# Substitutions in a minibinder against PDRG1

The target is PDRG1 from Flustrina: MSFDTNKLLEQLTAVEYAAQDLLEERQSIVALDRTRNHTREARTALKHIVSDRESLANHGSKTWMCFGNTFIKMKNDTALELLNESHLKLDREIEKSRNGLRDKLNNVRELEGNSHAAGFNLKALSPDEQKALNRLL

The starting binder is: MDEEIETDDGVILSSDSPKKALEMLVKKLKEDGVKEAVIVEAGGSPYFKYSMYKLKVLEKLAKQ

The two are predicted to dock like this:
């Protein structure tokens, strides 16, 4: 029985690269979800301010929106519209990224299967990493 | 370049950096006599998420 060190290294490198790519996609989804949650909270808070007479009197008819190096004071309804549009965009981006995550997981499973067929039992993810990934699927 | 533009619908404050833009906001709030403002981060800011900010807090952030 001949052990092929070059074959093992090739398989290990492929599995590790695919695993890192998968985990990076997971981190992207986590960041998008945090932004979506913050957008939802902002929308809820501004809706409450608009609907509560005392809060609206203190706040006024307009809201400051921050876009990087730019502050724009705009009507409350316009700000709410933008928050709704941002939330919808984030919903679509997250779903696209979840589909990409599933594709990357399938690639990892294929590479693990290739390593097993070659006589190696390579695993791309630790149990903790798999658990973290499963929360997004 | 610092820009302040008044429009029919509101005010636009823009600058070369987030810190300079924040300094402009603080100045505008002082001029308007406003002690606190709701600021909504829409992307890319290092300073803000949605929150009510007291003027004193915004002044401190601008000096950092």

Every structure and binding effect described here is computed, and none has been measured.

## S14→E + E41→R

In which direction does S14→E + E41→R push predicted binding?

Prediction: Downward.

Binder strand residue S14 rests against target T70 and hydrogen-bonds to it, while binder E41 only grazes target C66. The mutant cannot be placed reliably on the target. Glutamate may be too long to replace serine's short-range bond, but either substitution could be responsible. The starting design remains the parent sequence.

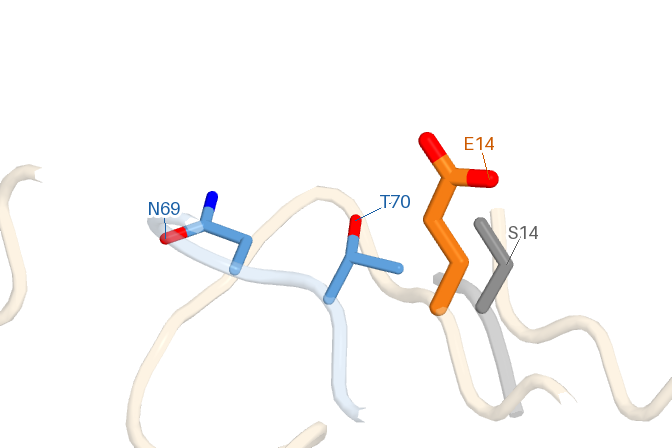
S14→E near target N69 and T70, with the old side chain gray, the new one orange and target residues blue. The close-ups each come from a single predicted structure, whose polar contacts are dashed; the description keeps to bonds found in a majority of the models.

## L13→A + E41→A

Does L13→A + E41→A reduce the binder's predicted affinity?

Prediction: Yes, affinity seems to decrease.

Binder L13 lies against target W64 and pairs its backbone with target F71. Alanine would cover less of the tryptophan, although the mutant has no dependable pose to confirm this, and E41 changes too. Neither substitution is kept.

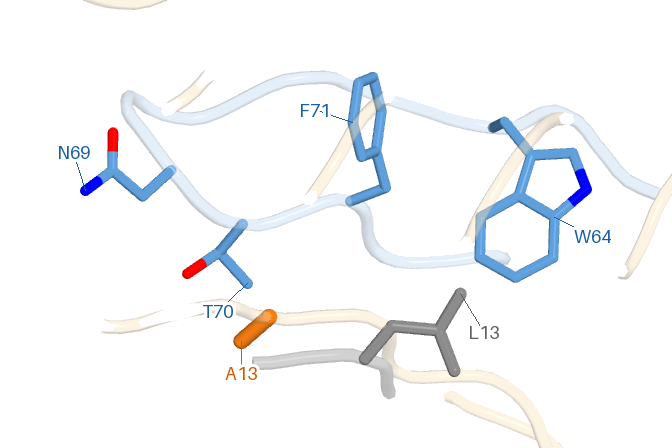
L13→A beside target W64, N69, T70 and F71.

## V38→P + Y47→G

True or false: V38→P + Y47→G would boost predicted affinity.

Prediction: True, affinity goes up.

Binder V38 touches target H59, and proline reaches target I49 as well. In a binder loop, Y47 has no consistent partner, whereas G47 makes a backbone hydrogen bond to target S86. Its neighbors engage too: P46 meets target L90, and F48 hydrogen-bonds through its backbone to target T39. Glycine's flexibility may let the loop settle, though the credit belongs to the pair. This mutant becomes the parent sequence.

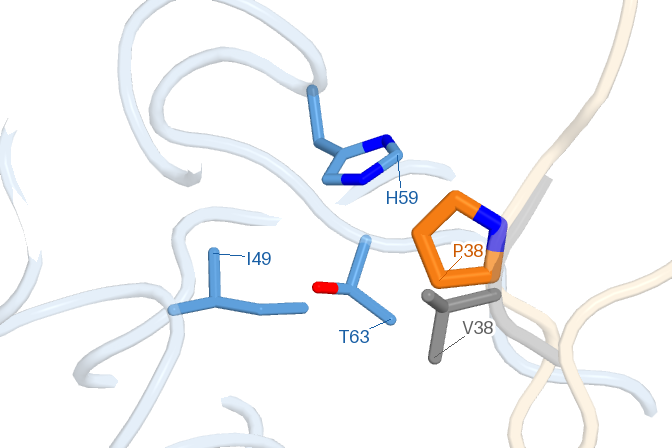
V38→P among target I49, H59 and T63.

## V40→M

What is the net effect on modelled binding when the parent sequence takes on V40→M?

Prediction: A net gain.

Binder V40 pairs its backbone with target W64 and C66 and touches M65. Methionine preserves all that and extends to target A42 and L46, suggesting that its long, flexible side chain fills hydrophobic space valine cannot reach. Elsewhere, binder D32 gains a salt bridge to target K73, while binder V11, L22 and Y50 lose some packing. M40 is carried forward.

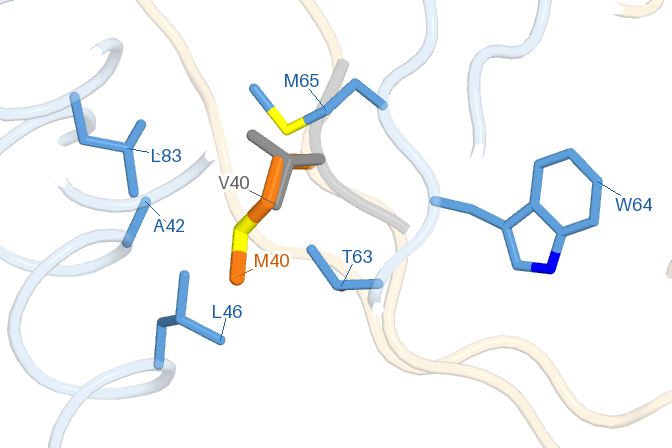
V40→M surrounded by target A42, L46, T63, W64, M65 and L83.

## K49→L

Would the K49→L mutant be expected to outcompete the parent sequence?

Prediction: No, plausibly it would lose by a wide margin.

Lysine and leucine at this binder strand position both contact target H38. Farther away, binder V11 regains target W64, but D9 leaves target K75 and S15 loses a backbone bond to target N69. These shifts do not readily explain so large a drop. K49 stays.

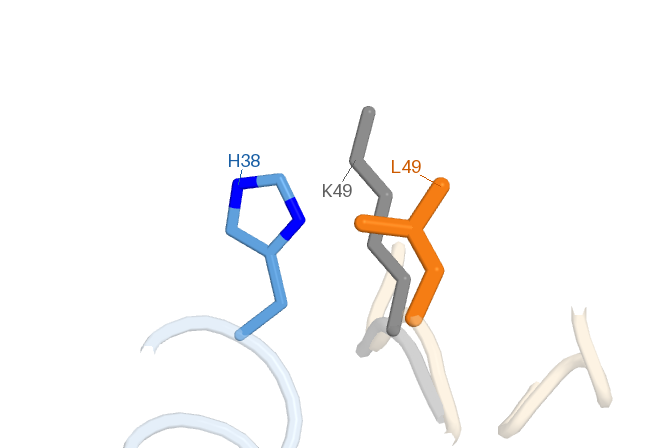
K49→L next to target H38.

## L13→N + P46→M

What is the predicted binding consequence of L13→N + P46→M?

Prediction: Reduced binding.

Asparagine hydrogen-bonds to target T70 but gives up leucine's contact with target W64 and its backbone pairing with F71. Binder I12 takes over both, as though the strand has slipped. In the binder loop, M46 retains proline's contacts with target K89 and L90 and trades S86 for E93. The disturbed strand is a plausible cause, but it is not tested separately. Both substitutions are dropped.

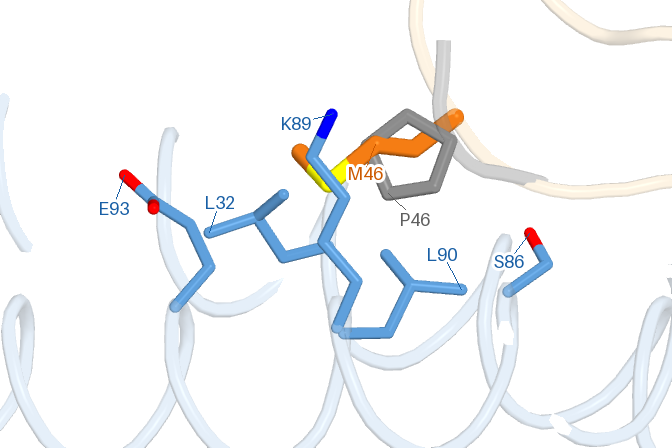
P46→M near target L32, S86, K89, L90 and E93.

## M52→I

In which direction does M52→I move modelled binding?

Prediction: Downward.

Binder M52, on a strand, just brushes target H59, and isoleucine makes no lasting contact. Binder V11 actually gains packing against target W64 and K73, so the contacts say little about the decline. The parent sequence keeps M52.

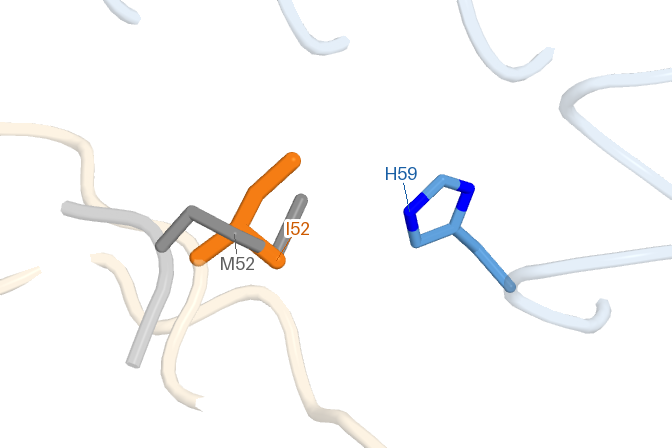
M52→I near target H59.

## P18→Q + L25→T

Does P18→Q + L25→T lower predicted affinity?

Prediction: Yes, affinity seems to fall sharply.

Both positions lie in a binder helix. P18 sits against target N69, whereas glutamine forms hydrogen bonds with target G68 and N69. T25 still touches target W64 and F71, but it is smaller and more polar than leucine, probably a poorer match for aromatic rings. Binder S15 also loses a backbone bond to N69. The mutant is set aside.

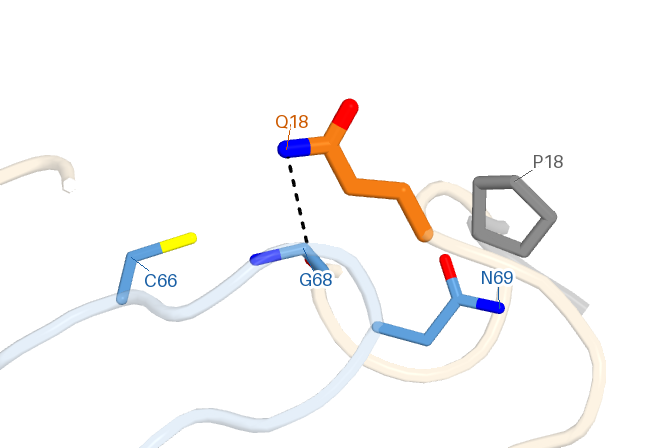
P18→Q beside target C66, G68 and N69.

## I39→V + G43→L

True or false: I39→V + G43→L would raise predicted affinity.

Prediction: True, affinity rises.

Binder strand residue I39 only skims target W64 and C66, while the smaller valine nestles against both. In the following loop, G43 has no stable contact, and leucine adds a nonpolar surface against target T35 and H38. Binder K49 lets go of H38, but V11 and L22 recover target W64 and F71, respectively. Either substitution could drive the gain, and both enter the parent sequence.

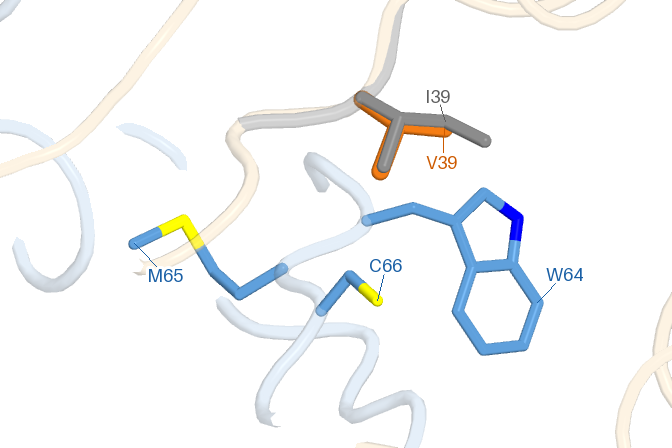
I39→V against target W64, M65 and C66.

## D16→E

What is the net effect of D16→E on computed binding?

Prediction: Essentially no net effect.

This binder loop residue hydrogen-bonds to target N69 through its backbone, and glutamate does the same. A longer side chain with the same charge probably matters little to such a bond. D16 is retained.

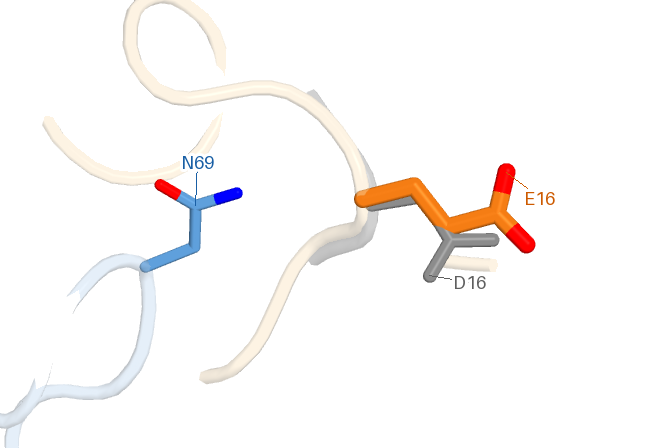
D16→E next to target N69.

## P38→L + F48→A

Would P38→L + F48→A be expected to outcompete the parent sequence?

Prediction: No, plausibly it would lose badly.

Binder F48 fits its ring against target M65, F67, L83 and S86. Alanine makes backbone bonds to target T39 and S86 but loses that packing. The binder shifts, and L38 leaves proline's partners, target I49 and H59, for T63, W64, M65 and L83. Emptying the hydrophobic pocket is a likely cost, though the paired substitutions leave that unproven. Neither is adopted.

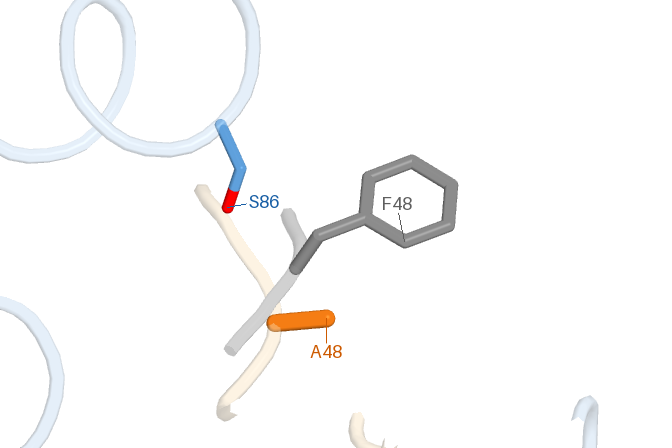
F48→A near target S86, with the old binder laid onto the new pose.

## V39→K + L43→F

How does V39→K + L43→F affect predicted binding?

Prediction: Greatly reduced binding.

No credible bound arrangement emerges. Lysine would bring a charge to where binder V39 meets target W64 and C66, and phenylalanine may be too bulky for leucine's place by target T35 and H38. The parent sequence is unchanged.

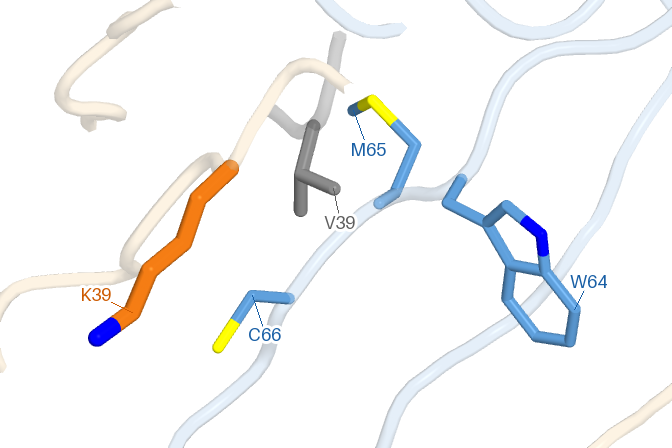
V39→K by target W64, M65 and C66.

## V11→L + Y50→K

Which way does V11→L + Y50→K push predicted binding?

Prediction: Steeply downward.

Binder V11 touches target W64 and pairs its backbone with K73, while binder Y50 covers target A42 and A45. The mutant's placement is uncertain. Leucine favors strands less than valine does, and lysine lacks tyrosine's flat face for covering alanines, so either could hurt. Both are discarded.

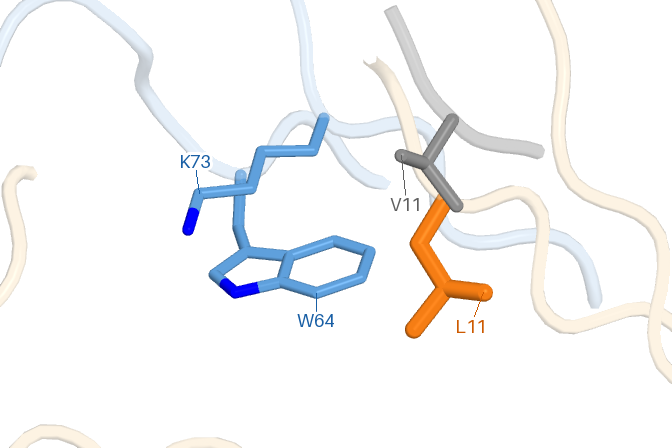
V11→L beside target W64 and K73.

## L43→G + G47→F

Does L43→G + G47→F reduce modelled affinity?

Prediction: Yes, affinity seems to drop a long way.

Glycine at binder position 43 loses target H38 and hardly reaches T35. F47 forfeits the backbone bond to target S86 without finding another partner, and binder P46 comes away from target K89 and L90. Like the original tyrosine, phenylalanine may keep this loop from settling, though the loss of L43 could also contribute. L43 and G47 stay.

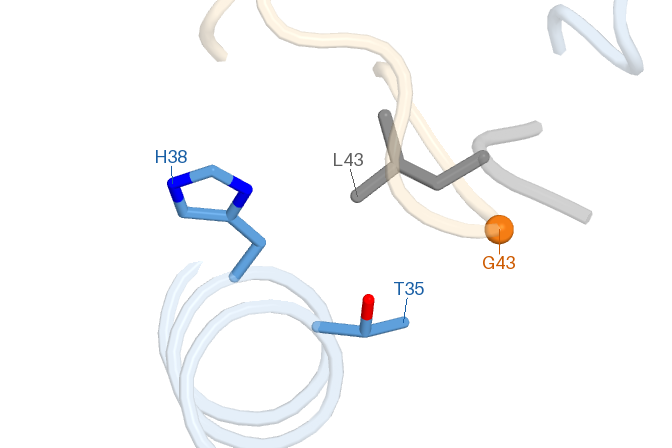
L43→G near target T35 and H38.

## P18→Q

True or false: P18→Q on its own would boost predicted affinity.

Prediction: False; affinity goes far down.

With glutamine replacing the proline that touches target N69, the binder has no trustworthy pose. Proline's rigid ring may shape the start of the binder helix. This suggests P18→Q could also account for the earlier loss alongside L25→T, although the parent sequence has since changed. P18 remains.

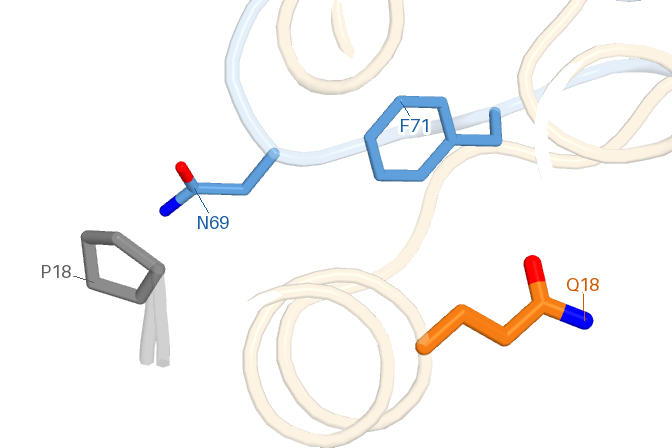
P18→Q near target N69 and F71, with the mutant laid onto the earlier design's pose.

## D8→E + S17→L

What is the net effect of D8→E + S17→L on computed binding?

Prediction: A large net loss.

These binder loop residues have only glancing contacts, D8 with target K62 and S17 with target N69, yet the mutant finds no convincing position. The contacts do not explain this. Serine often caps the start of a helix, which leucine cannot do, so the cause may lie within the binder. Neither substitution is kept.

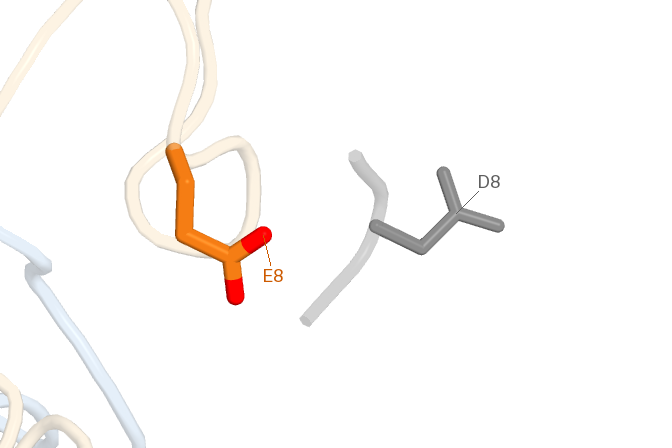
D8→E, with the mutant laid onto the earlier design's pose and no target residue close enough to draw.

## A21→L

Would A21→L be expected to outcompete the parent sequence?

Prediction: No, plausibly it would fall far behind.

Binder A21 tucks its methyl group between the helix and target N69 and F71. Leucine yields no reliable complex, perhaps because the space is too tight for it. Alanine stays.

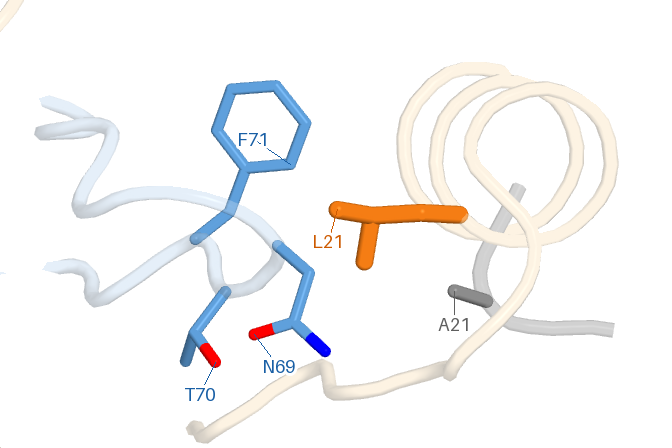
A21→L against target N69, T70 and F71.

## A37→D

What does A37→D mean for predicted binding?

Prediction: Much reduced binding.

Binder strand residue A37 makes only slight contact with target W64, and the aspartate mutant cannot be positioned with any certainty. A charge may be poorly tolerated beside the tryptophan, or aspartate may weaken the strand. A37 is retained.

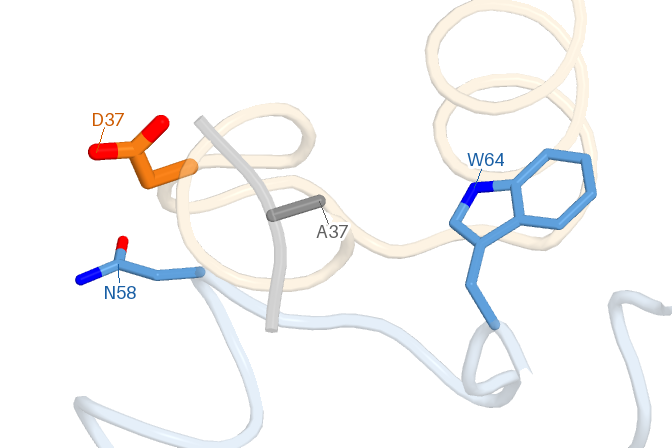
A37→D near target N58 and W64, with the mutant laid onto the earlier design's pose.

## The final design

The best design carries V38→P + I39→V + V40→M + G43→L + Y47→G. It is predicted to bind far better than the starting design, with a confidently modelled interface.

Its sequence is: MDEEIETDDGVILSSDSPKKALEMLVKKLKEDGVKEAPVMEALGSPGFKYSMYKLKVLEKLAKQ

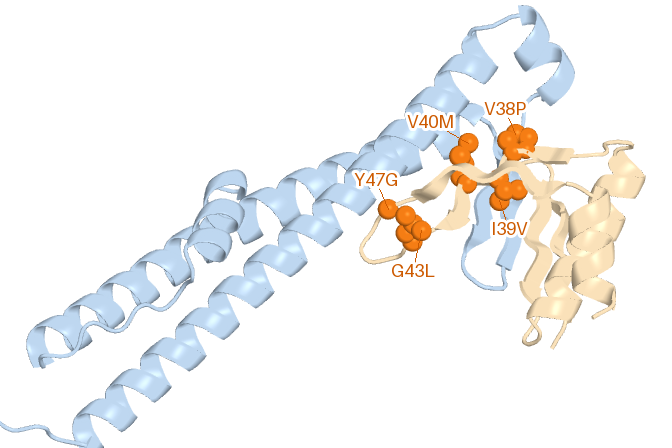
The final complex, with the target pale blue, the binder pale orange and side chains that differ from the start as orange spheres.

## What PDRG1 wants from a binder

The predictions favor backbone pairing along both exposed strand edges of the target: binder V11, L13 and S15 with target K73, F71 and N69, and binder M40 and A42 with target W64 and C66. Nonpolar side chains at binder positions 11, 13, 22, 25 and 39 cover the patch formed by target W64, C66 and F71. Nearby, the models prefer proline at binder position 18 and small alanines at 21 and 37.

Toward the target's helices, the clearest gain comes from a long hydrophobic side chain at binder position 40, reaching target A42 and L46. The best model also seats binder F48 against target M65, F67 and L83, and Y50 over target A42 and A45. Binder P38, V39, L43 and G47 belong to the favored combination, although each arrives in a pair.

The predictions argue against bulk at binder position 21, aspartate at 37, glutamine at 18, leucine at 49 and isoleucine at 52. Less certainly, they discourage shrinking L13 or F48, charging position 39, or putting an aromatic ring at 47.